# Fitting a Minibinder to Riboflavin Kinase

A glutamate sits on a strand of our target, riboflavin kinase, bringing a negative charge to a site rich in phenylalanine, isoleucine and proline. Facing it is a helical minibinder of 89 residues.

Target: MREELRTNLLVVRGKVFTGSGEGGKFVRLLWFRRQVKEKLNFDPYPGTLNLFLEDEDAQSLMDLYGEGLGFKIKPKDGFCSGRLYRALIADAVHGAVIKPCIPNYPRNILEIIAPVHLRSFINLRDGDVVEVKIWFR

Starting binder: SKKALKERKEAIMHPLFSLIGFGGEKGLKKSKKGAKLLKEAKKIIEKLKSIPDEELEKRRKEIEKLKKEAEKVHKKLKKEIDKLIKEEQ

Modelled complex:
Amino acid sequence: MREELRTNLLVVRGKVFTGSGEGGKFVRLLWFRRQVKEKLNFDPYPGTLNLFLEDEDAQSLMDLYGEGLGFKIKPKDGFCSGRLYRALIADAVHGAVIKPCIPNYPRNILEIIAPVHLRSFINLRDGDVVEVKIWFR
Amino acid sequence: SKKALKERKEAIMHPLFSLIGFGGEKGLKKSKKGAKLLKEAKKIIEKLKSIPDEELEKRRKEIEKLKKEAEKVHKKLKKEIDKLIKEEQ
């Protein structure tokens, strides 16, 4: 077995909801986009897909977030850090989960970036359930 | 339902977390106005998180009051964060 195939893979399912659009403002920032390109080799669509998770999936994520895995985003002065985890959305689009490094961030919310506008690309609407595969490596 | 109320609680907090988490707690603290708004946002989040899932229905009026407060703080925080973003561009 290849070493890279021994990473933790988590499969979650989440219900699409409309956020405030604030995540898209930060995804447009050049220092953030450069790091996504550098670490994950894609140029993100300037927006996020937001999902509500059931408690079981939220707990599984919380168990893995604390292990120092994924790719750290180095913030420019005045901004908070975050971590990226490679993801496959709906078995169709490669992207990433973004986790801001702030205390008490909601456990049941998953934020996703991708190289395309996920809602239009895979025809998602609020209330739709989406499967996301997440690699913690 | 309990699930719907839980999702409502999380949806109220999410815009505040998005601004604080991505928009920069450090940048907000540089001004008196930003620091005050950050404190107000964190207080609303703490109050919402303190409500156990089994109490959501019985404390429905409290949640709606916090929603209105969160919307007011969100509007003000958004303006401050937009200033920080313009300074980066």

All the structures and binding effects here are computed, and none is measured. That glutamate is target Glu111. Mutations always belong to the binder, and each trial modifies the reference, meaning the best design so far, and is judged against it.

## The first helix and the target's strands

Trial 1. Is predicted binding better after Glu7 to Leu, Ala11 to Val and Ser18 to Ala, or not? Glu7 forms a salt bridge with target Lys15 and rests on target Phe52. Ala11 grazes that ring, and Ser18 grazes target Glu22, Phe26 and Glu111.

Result: Not. It's predicted to be far worse, and no reliable binding arrangement emerges. Losing the salt bridge may matter, but these mutations cannot be judged separately.

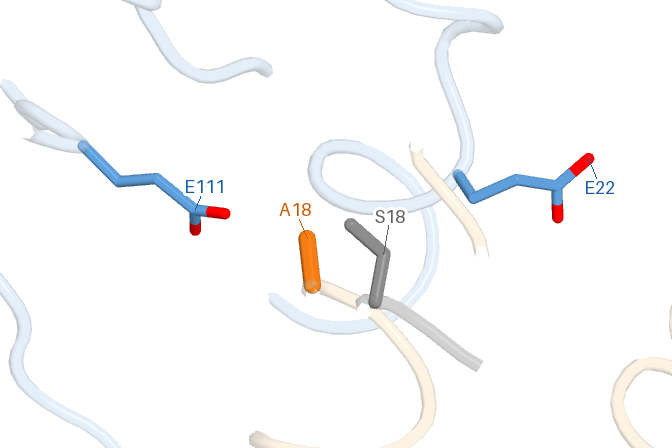
Ser18 to Ala near target Glu22 and Glu111, with the old side chain gray, the new one orange and target residues blue. Here and below, any dashes link polar atoms that lie close in one sampled model; the text goes by what most predictions agree on, which may be fewer bonds.

Trial 2. Does Glu7 to Asp, shortening the side chain that meets target Lys15 and Phe52, improve complementarity?

Result: No, modelled binding is about unchanged. Asp keeps the Phe52 contact but loses the salt bridge, which suggests that this bridge is dispensable.

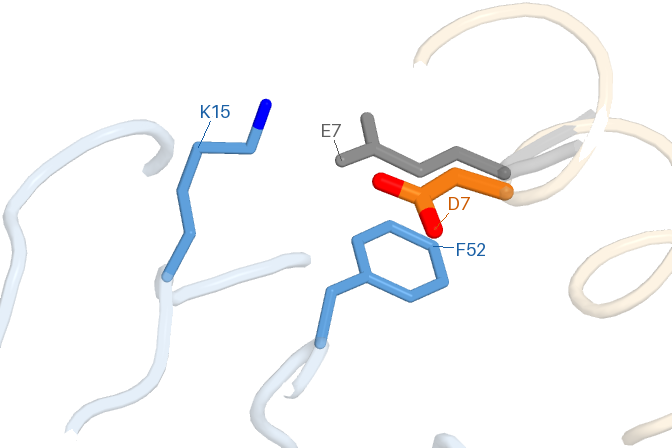
Glu7 to Asp, with target Lys15 and Phe52.

Trial 3. What would you expect from Lys3 to Ser and Glu10 to Phe? Lys3 pairs with target Glu54 but lies near the like charge of target Lys15. Glu10 leans on target Ile109.

Result: Expect roughly unchanged binding. Phe10 meets target Phe52, Pro106 and Asn108 instead of Ile109, while Ser3 hardly reaches Glu54. Gains and losses may cancel.

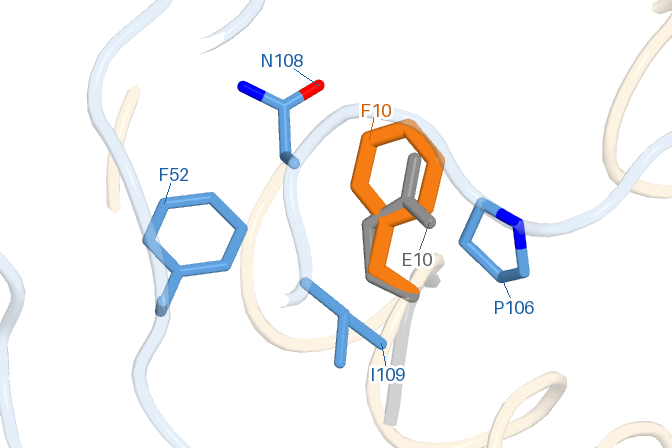
Glu10 to Phe among target Phe52, Pro106, Asn108 and Ile109.

Trial 4. What's the verdict on Glu7 to Ile, Glu10 to Arg and Phe17 to Ala? The glutamates contact target Lys15, Phe52 and Ile109, while binder Phe17 lies against a target loop at Ile102, Asn104, Tyr105 and Pro106.

Result: Unfavourable, with much weaker predicted binding. The binder cannot be placed with confidence, so no contacts are available to explain the loss.

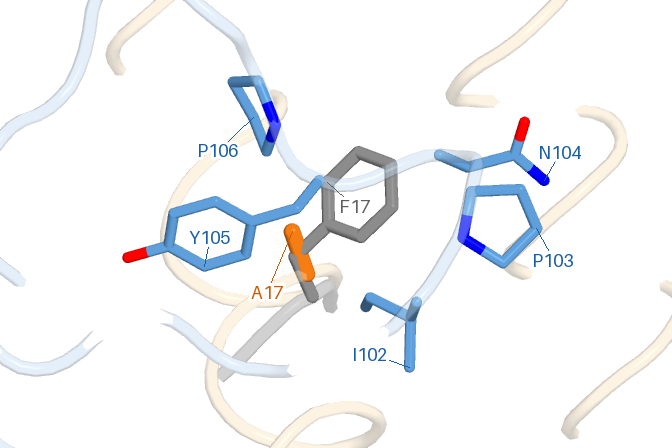
Phe17 to Ala beside the target loop from Ile102 to Pro106.

Trial 5. Is the effect of Phe17 to Leu, Phe22 to Gly and Ile85 to Met on predicted affinity positive, negative, or null? Phe17 touches that same loop, Phe22 nestles among target Phe26, Ile98, Pro100 and Glu111, and Ile85 meets target Lys25 and Phe26.

Result: Negative in the prediction, with no dependable docking. Stripping the Phe22 ring from its largely hydrophobic surroundings is a plausible cause, though it is not tested alone.

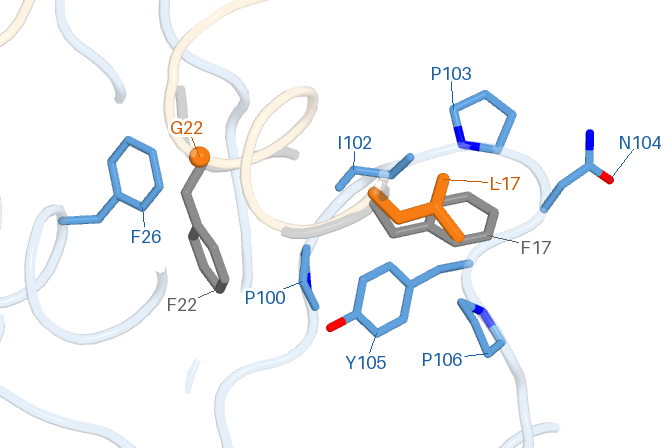
Phe17 to Leu and Phe22 to Gly, with target Phe26, Pro100 and Ile102 through Pro106.

Trial 6. Is predicted binding better after Glu10 to Leu, or not? The glutamate lies against target Ile109.

Result: Better, yes, by a large predicted margin, and this becomes the reference. Leu10 keeps Ile109 and adds target Phe52 and Asn108. It probably fits this mostly nonpolar patch while avoiding the cost of pulling water away from a charge.

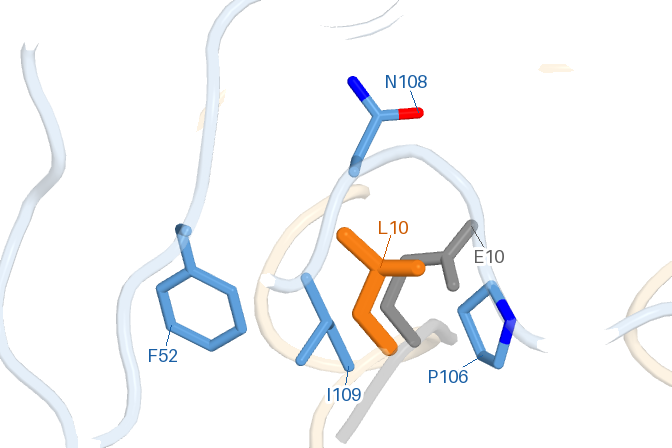
Glu10 to Leu among target Phe52, Pro106, Asn108 and Ile109.

## The polar rim and neighbouring loops

Trial 7. Do Lys6 to Arg and His74 to Asn improve complementarity? Lys6 pairs with target Asp55, and His74 hydrogen bonds to target Glu22.

Result: No, computed binding worsens. Arg6 bridges to target Glu54 as well as Asp55, but Asn74 makes no lasting contact, and binder Lys30 loses its bridge to target Asp77. The losses apparently outweigh the added charge pair.

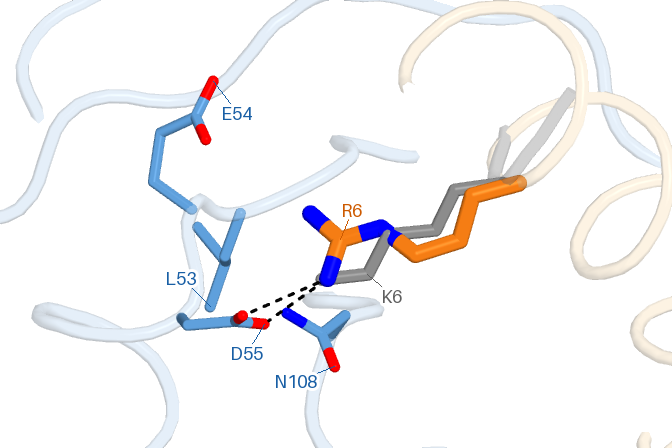
Lys6 to Arg near target Leu53, Glu54, Asp55 and Asn108.

Trial 8. What would you expect from Leu10 to Val and Asp82 to Asn? Leu10 covers target Phe52, Asn108 and Ile109, and Asp82 forms a salt bridge with target Lys25.

Result: Expect much weaker binding. The shorter Val10 no longer reaches Asn108, and neutral Asn82 holds Lys25 by a hydrogen bond alone. Either change could be responsible.

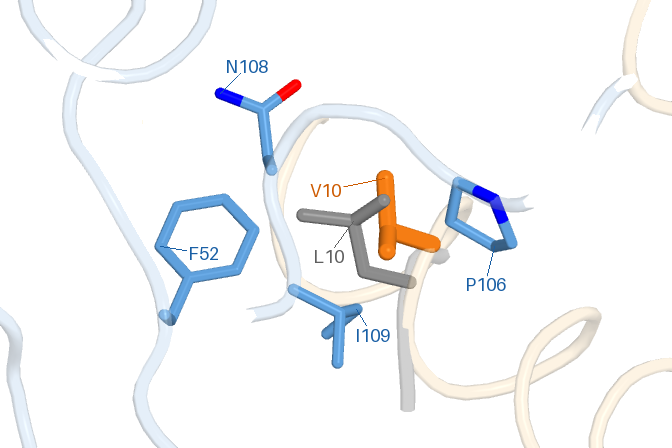
Leu10 to Val, with target Phe52, Pro106, Asn108 and Ile109.

Trial 9. What's the verdict on Gly27 to His and Lys49 to Glu? Gly27 shares a backbone hydrogen bond with target Gly78. Lys49 lies against target Asn104 and hydrogen bonds to its backbone.

Result: Unfavourable, with weaker binding predicted. Both new residues merely brush those partners, and binder Leu10 slips off target Ile109. The lost hydrogen bonds may let the binder shift.

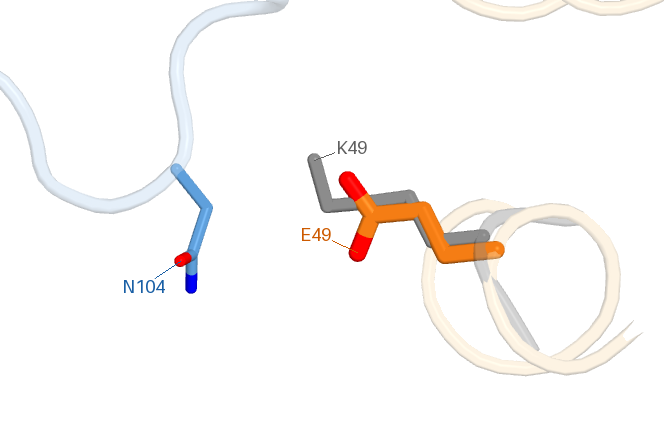
Lys49 to Glu beside target Asn104.

Trial 10. Is the effect of Glu7 to Ile, Leu10 to Arg and His14 to Arg on modelled affinity positive, negative, or null? Glu7 pairs with target Lys15, and Leu10 covers the Phe52 patch. His14 touches the target's Phe17 and Ile109 and hydrogen bonds to its Glu111.

Result: Strongly negative in the model, which finds no trustworthy placement. Long, charged side chains probably suit this close packing poorly, although the change at position 7 may contribute.

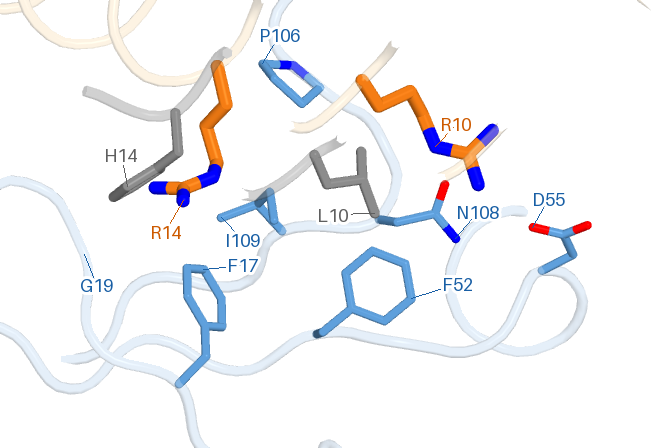
His14 to Arg and Leu10 to Arg, with target residues including Phe17, Phe52 and Ile109.

Trial 11. Is predicted binding better after Phe17 to Ala, Gly27 to His and Lys49 to Glu, or not? Binder Phe17 lies along the target's Ile102 to Pro106 loop, while Gly27 and Lys49 bond to target Gly78 and Asn104, respectively.

Result: Better, yes, as computed, and all three mutations enter the reference. Ala17 touches target Tyr105 and Pro106, His27 keeps the backbone bond, and Glu49 only skims target Arg107. Binder Met13 and Ile45 now reach target Pro106 and Asn104, respectively.

Only Phe17 to Ala separates this design from trial 9, so it earns the credit in this setting. A small side chain may let the loop settle closer, though it does not rescue the combination in trial 4.

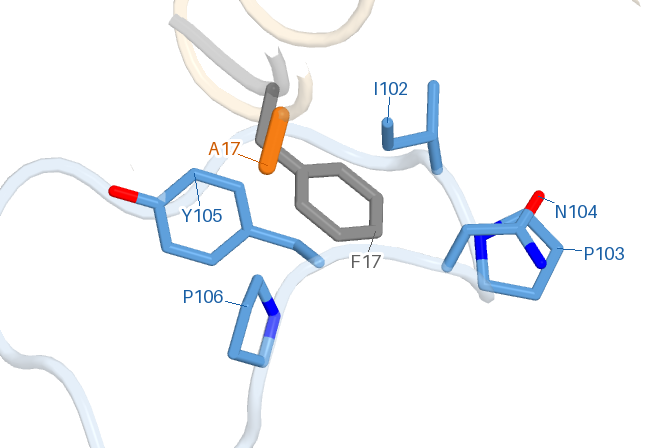
Phe17 to Ala against target Ile102 through Pro106.

## Around target Glu111

Trial 12. Do Pro15 to Met and Gly21 to Met improve complementarity? Pro15 rests on target Ser20, and Gly21 has only glancing contact with target Cys80, Ser81, Pro100 and Ile102.

Result: Yes, predicted binding improves, and both join the reference. Met21 settles against target Pro100 and Glu111, binder His14 gains a hydrogen bond to target Asn50, and Met15 scarcely meets Ser20. Filling the space beside glycine may help, as may removing a proline from a helix.

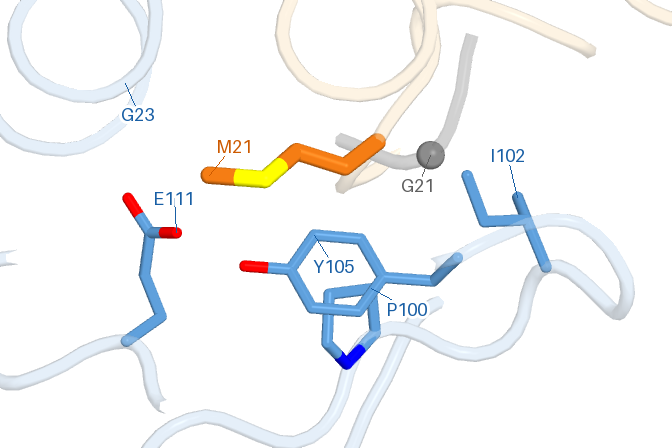
Gly21 to Met among target Gly23, Pro100, Ile102, Tyr105 and Glu111.

## Along the first and fourth helices

Trial 13. What would you expect from Ile20 to Met and Lys78 to Arg? Ile20 touches target Ile102, and Lys78 lies against target Glu22, near the like charge of target Lys25.

Result: Expect about the same binding. Met20 keeps its partner, and Arg78 forms a salt bridge with Glu22 but remains near Lys25. Binder His14 loses its bond to target Asn50, perhaps offsetting the gain.

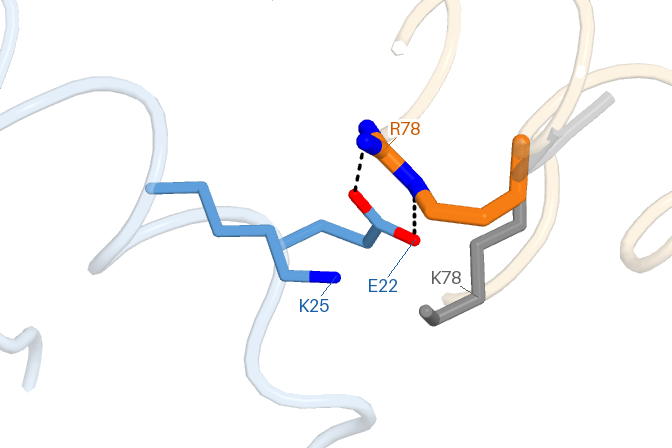
Lys78 to Arg, with target Glu22 and Lys25.

Trial 14. What's the verdict on Ser18 to Arg, Leu19 to Ile and Glu88 to Asp? Ser18 hydrogen bonds to target Ser20, and Leu19 touches target Glu22. Glu88 rests on target Leu29 and Trp31 and pairs with target Lys76.

Result: Unfavourable, with far weaker modelled binding. Ile19 keeps its contact, but Asp88 has no stable partner. Arg18 bridges to target Glu111, while binder Met21 loses its contact there. Crowding by arginine and the shorter reach of aspartate are both plausible causes.

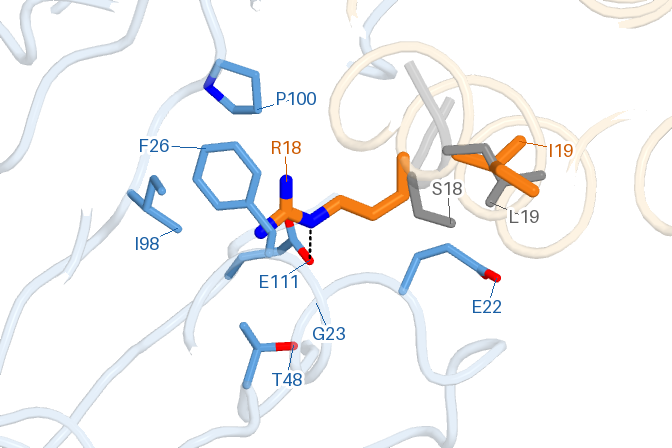
Ser18 to Arg and Leu19 to Ile, with target residues including Glu22, Phe26 and Glu111.

Trial 15. Is the effect of Ile85 to Met on computed affinity positive, negative, or null? In the reference, Ile85 leans on target Lys25.

Result: Negative, by prediction. Met85 finds no steady hold, and binder Phe22 loses touch with target Ile98. The branched, less flexible isoleucine may seat this helix better.

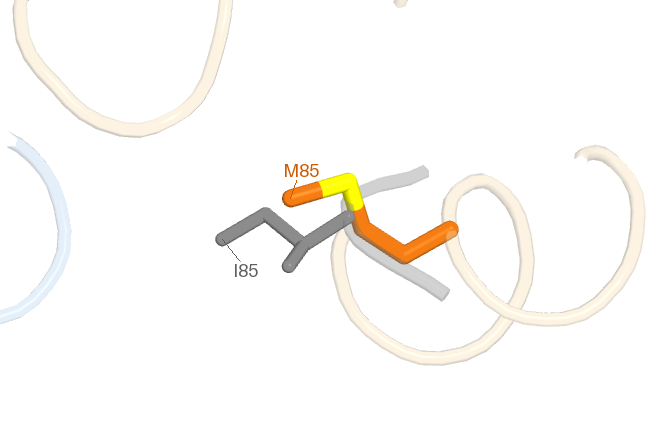
Ile85 to Met, with the old binder laid onto the new pose and no target residue near enough to draw.

Trial 16. Is predicted binding better after Met13 to Glu, or not? Met13 lies against target Pro106.

Result: Not. It's predicted to be far worse. Glu13 still touches Pro106, but binder Leu10, Met21 and His74 lose their contacts with target Ile109, Glu111 and Glu22, respectively. A charge against the nonpolar proline ring is probably costly and may unsettle the wider interface.

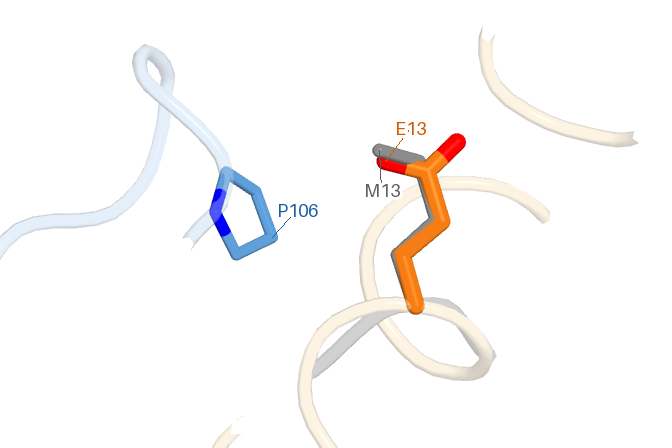
Met13 to Glu beside target Pro106.

## The whole interface

The best design overall comes from trial 12. It carries Glu10 to Leu, Pro15 to Met, Phe17 to Ala, Gly21 to Met, Gly27 to His and Lys49 to Glu. Its interface is modelled with confidence, and it is predicted to bind far better than the start.

Final binder: SKKALKERKLAIMHMLASLIMFGGEKHLKKSKKGAKLLKEAKKIIEKLESIPDEELEKRRKEIEKLKKEAEKVHKKLKKEIDKLIKEEQ

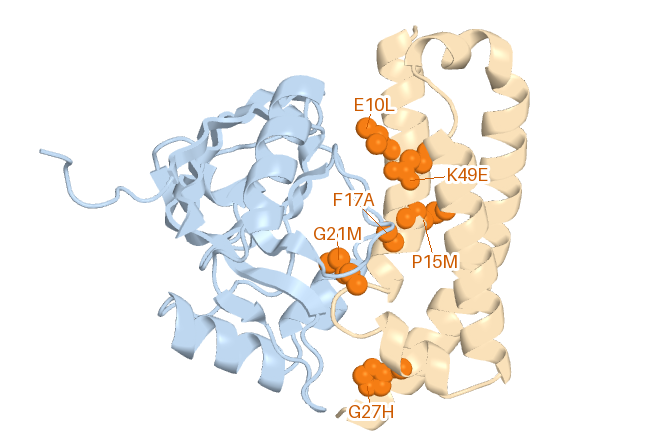
The final complex, with the target pale blue, the binder pale orange and side chains that differ from the start as orange spheres.

So what does this target want? Most clearly, the predictions favour leucine at binder position 10, against target Phe52, Asn108 and Ile109. Along the target loop bearing Pro106, they favour nonpolar methionine at 13 and, at least alongside His27 and Glu49, a small side chain at 17.

Other preferences rest on contacts and combined mutations, so they are less certain. The favoured design has His14 hydrogen bonding to target Asn50 and Glu111, Met21 against target Pro100, and an aromatic ring at 22 among target Phe26, Phe32, Ile73 and Ile98. At the rim, binder His74, Asp82 and Glu88 supply polar partners for target Glu22, Lys25 and Lys76.

The predictions argue against a charge at binder position 10, glutamate at 13 and methionine in place of Ile85. More tentatively, they discourage arginine at 14 or 18, removing the ring at 22 and shortening Glu88. Added salt bridges bring no predicted gain in the trials where existing packing and hydrogen bonds are lost along the way.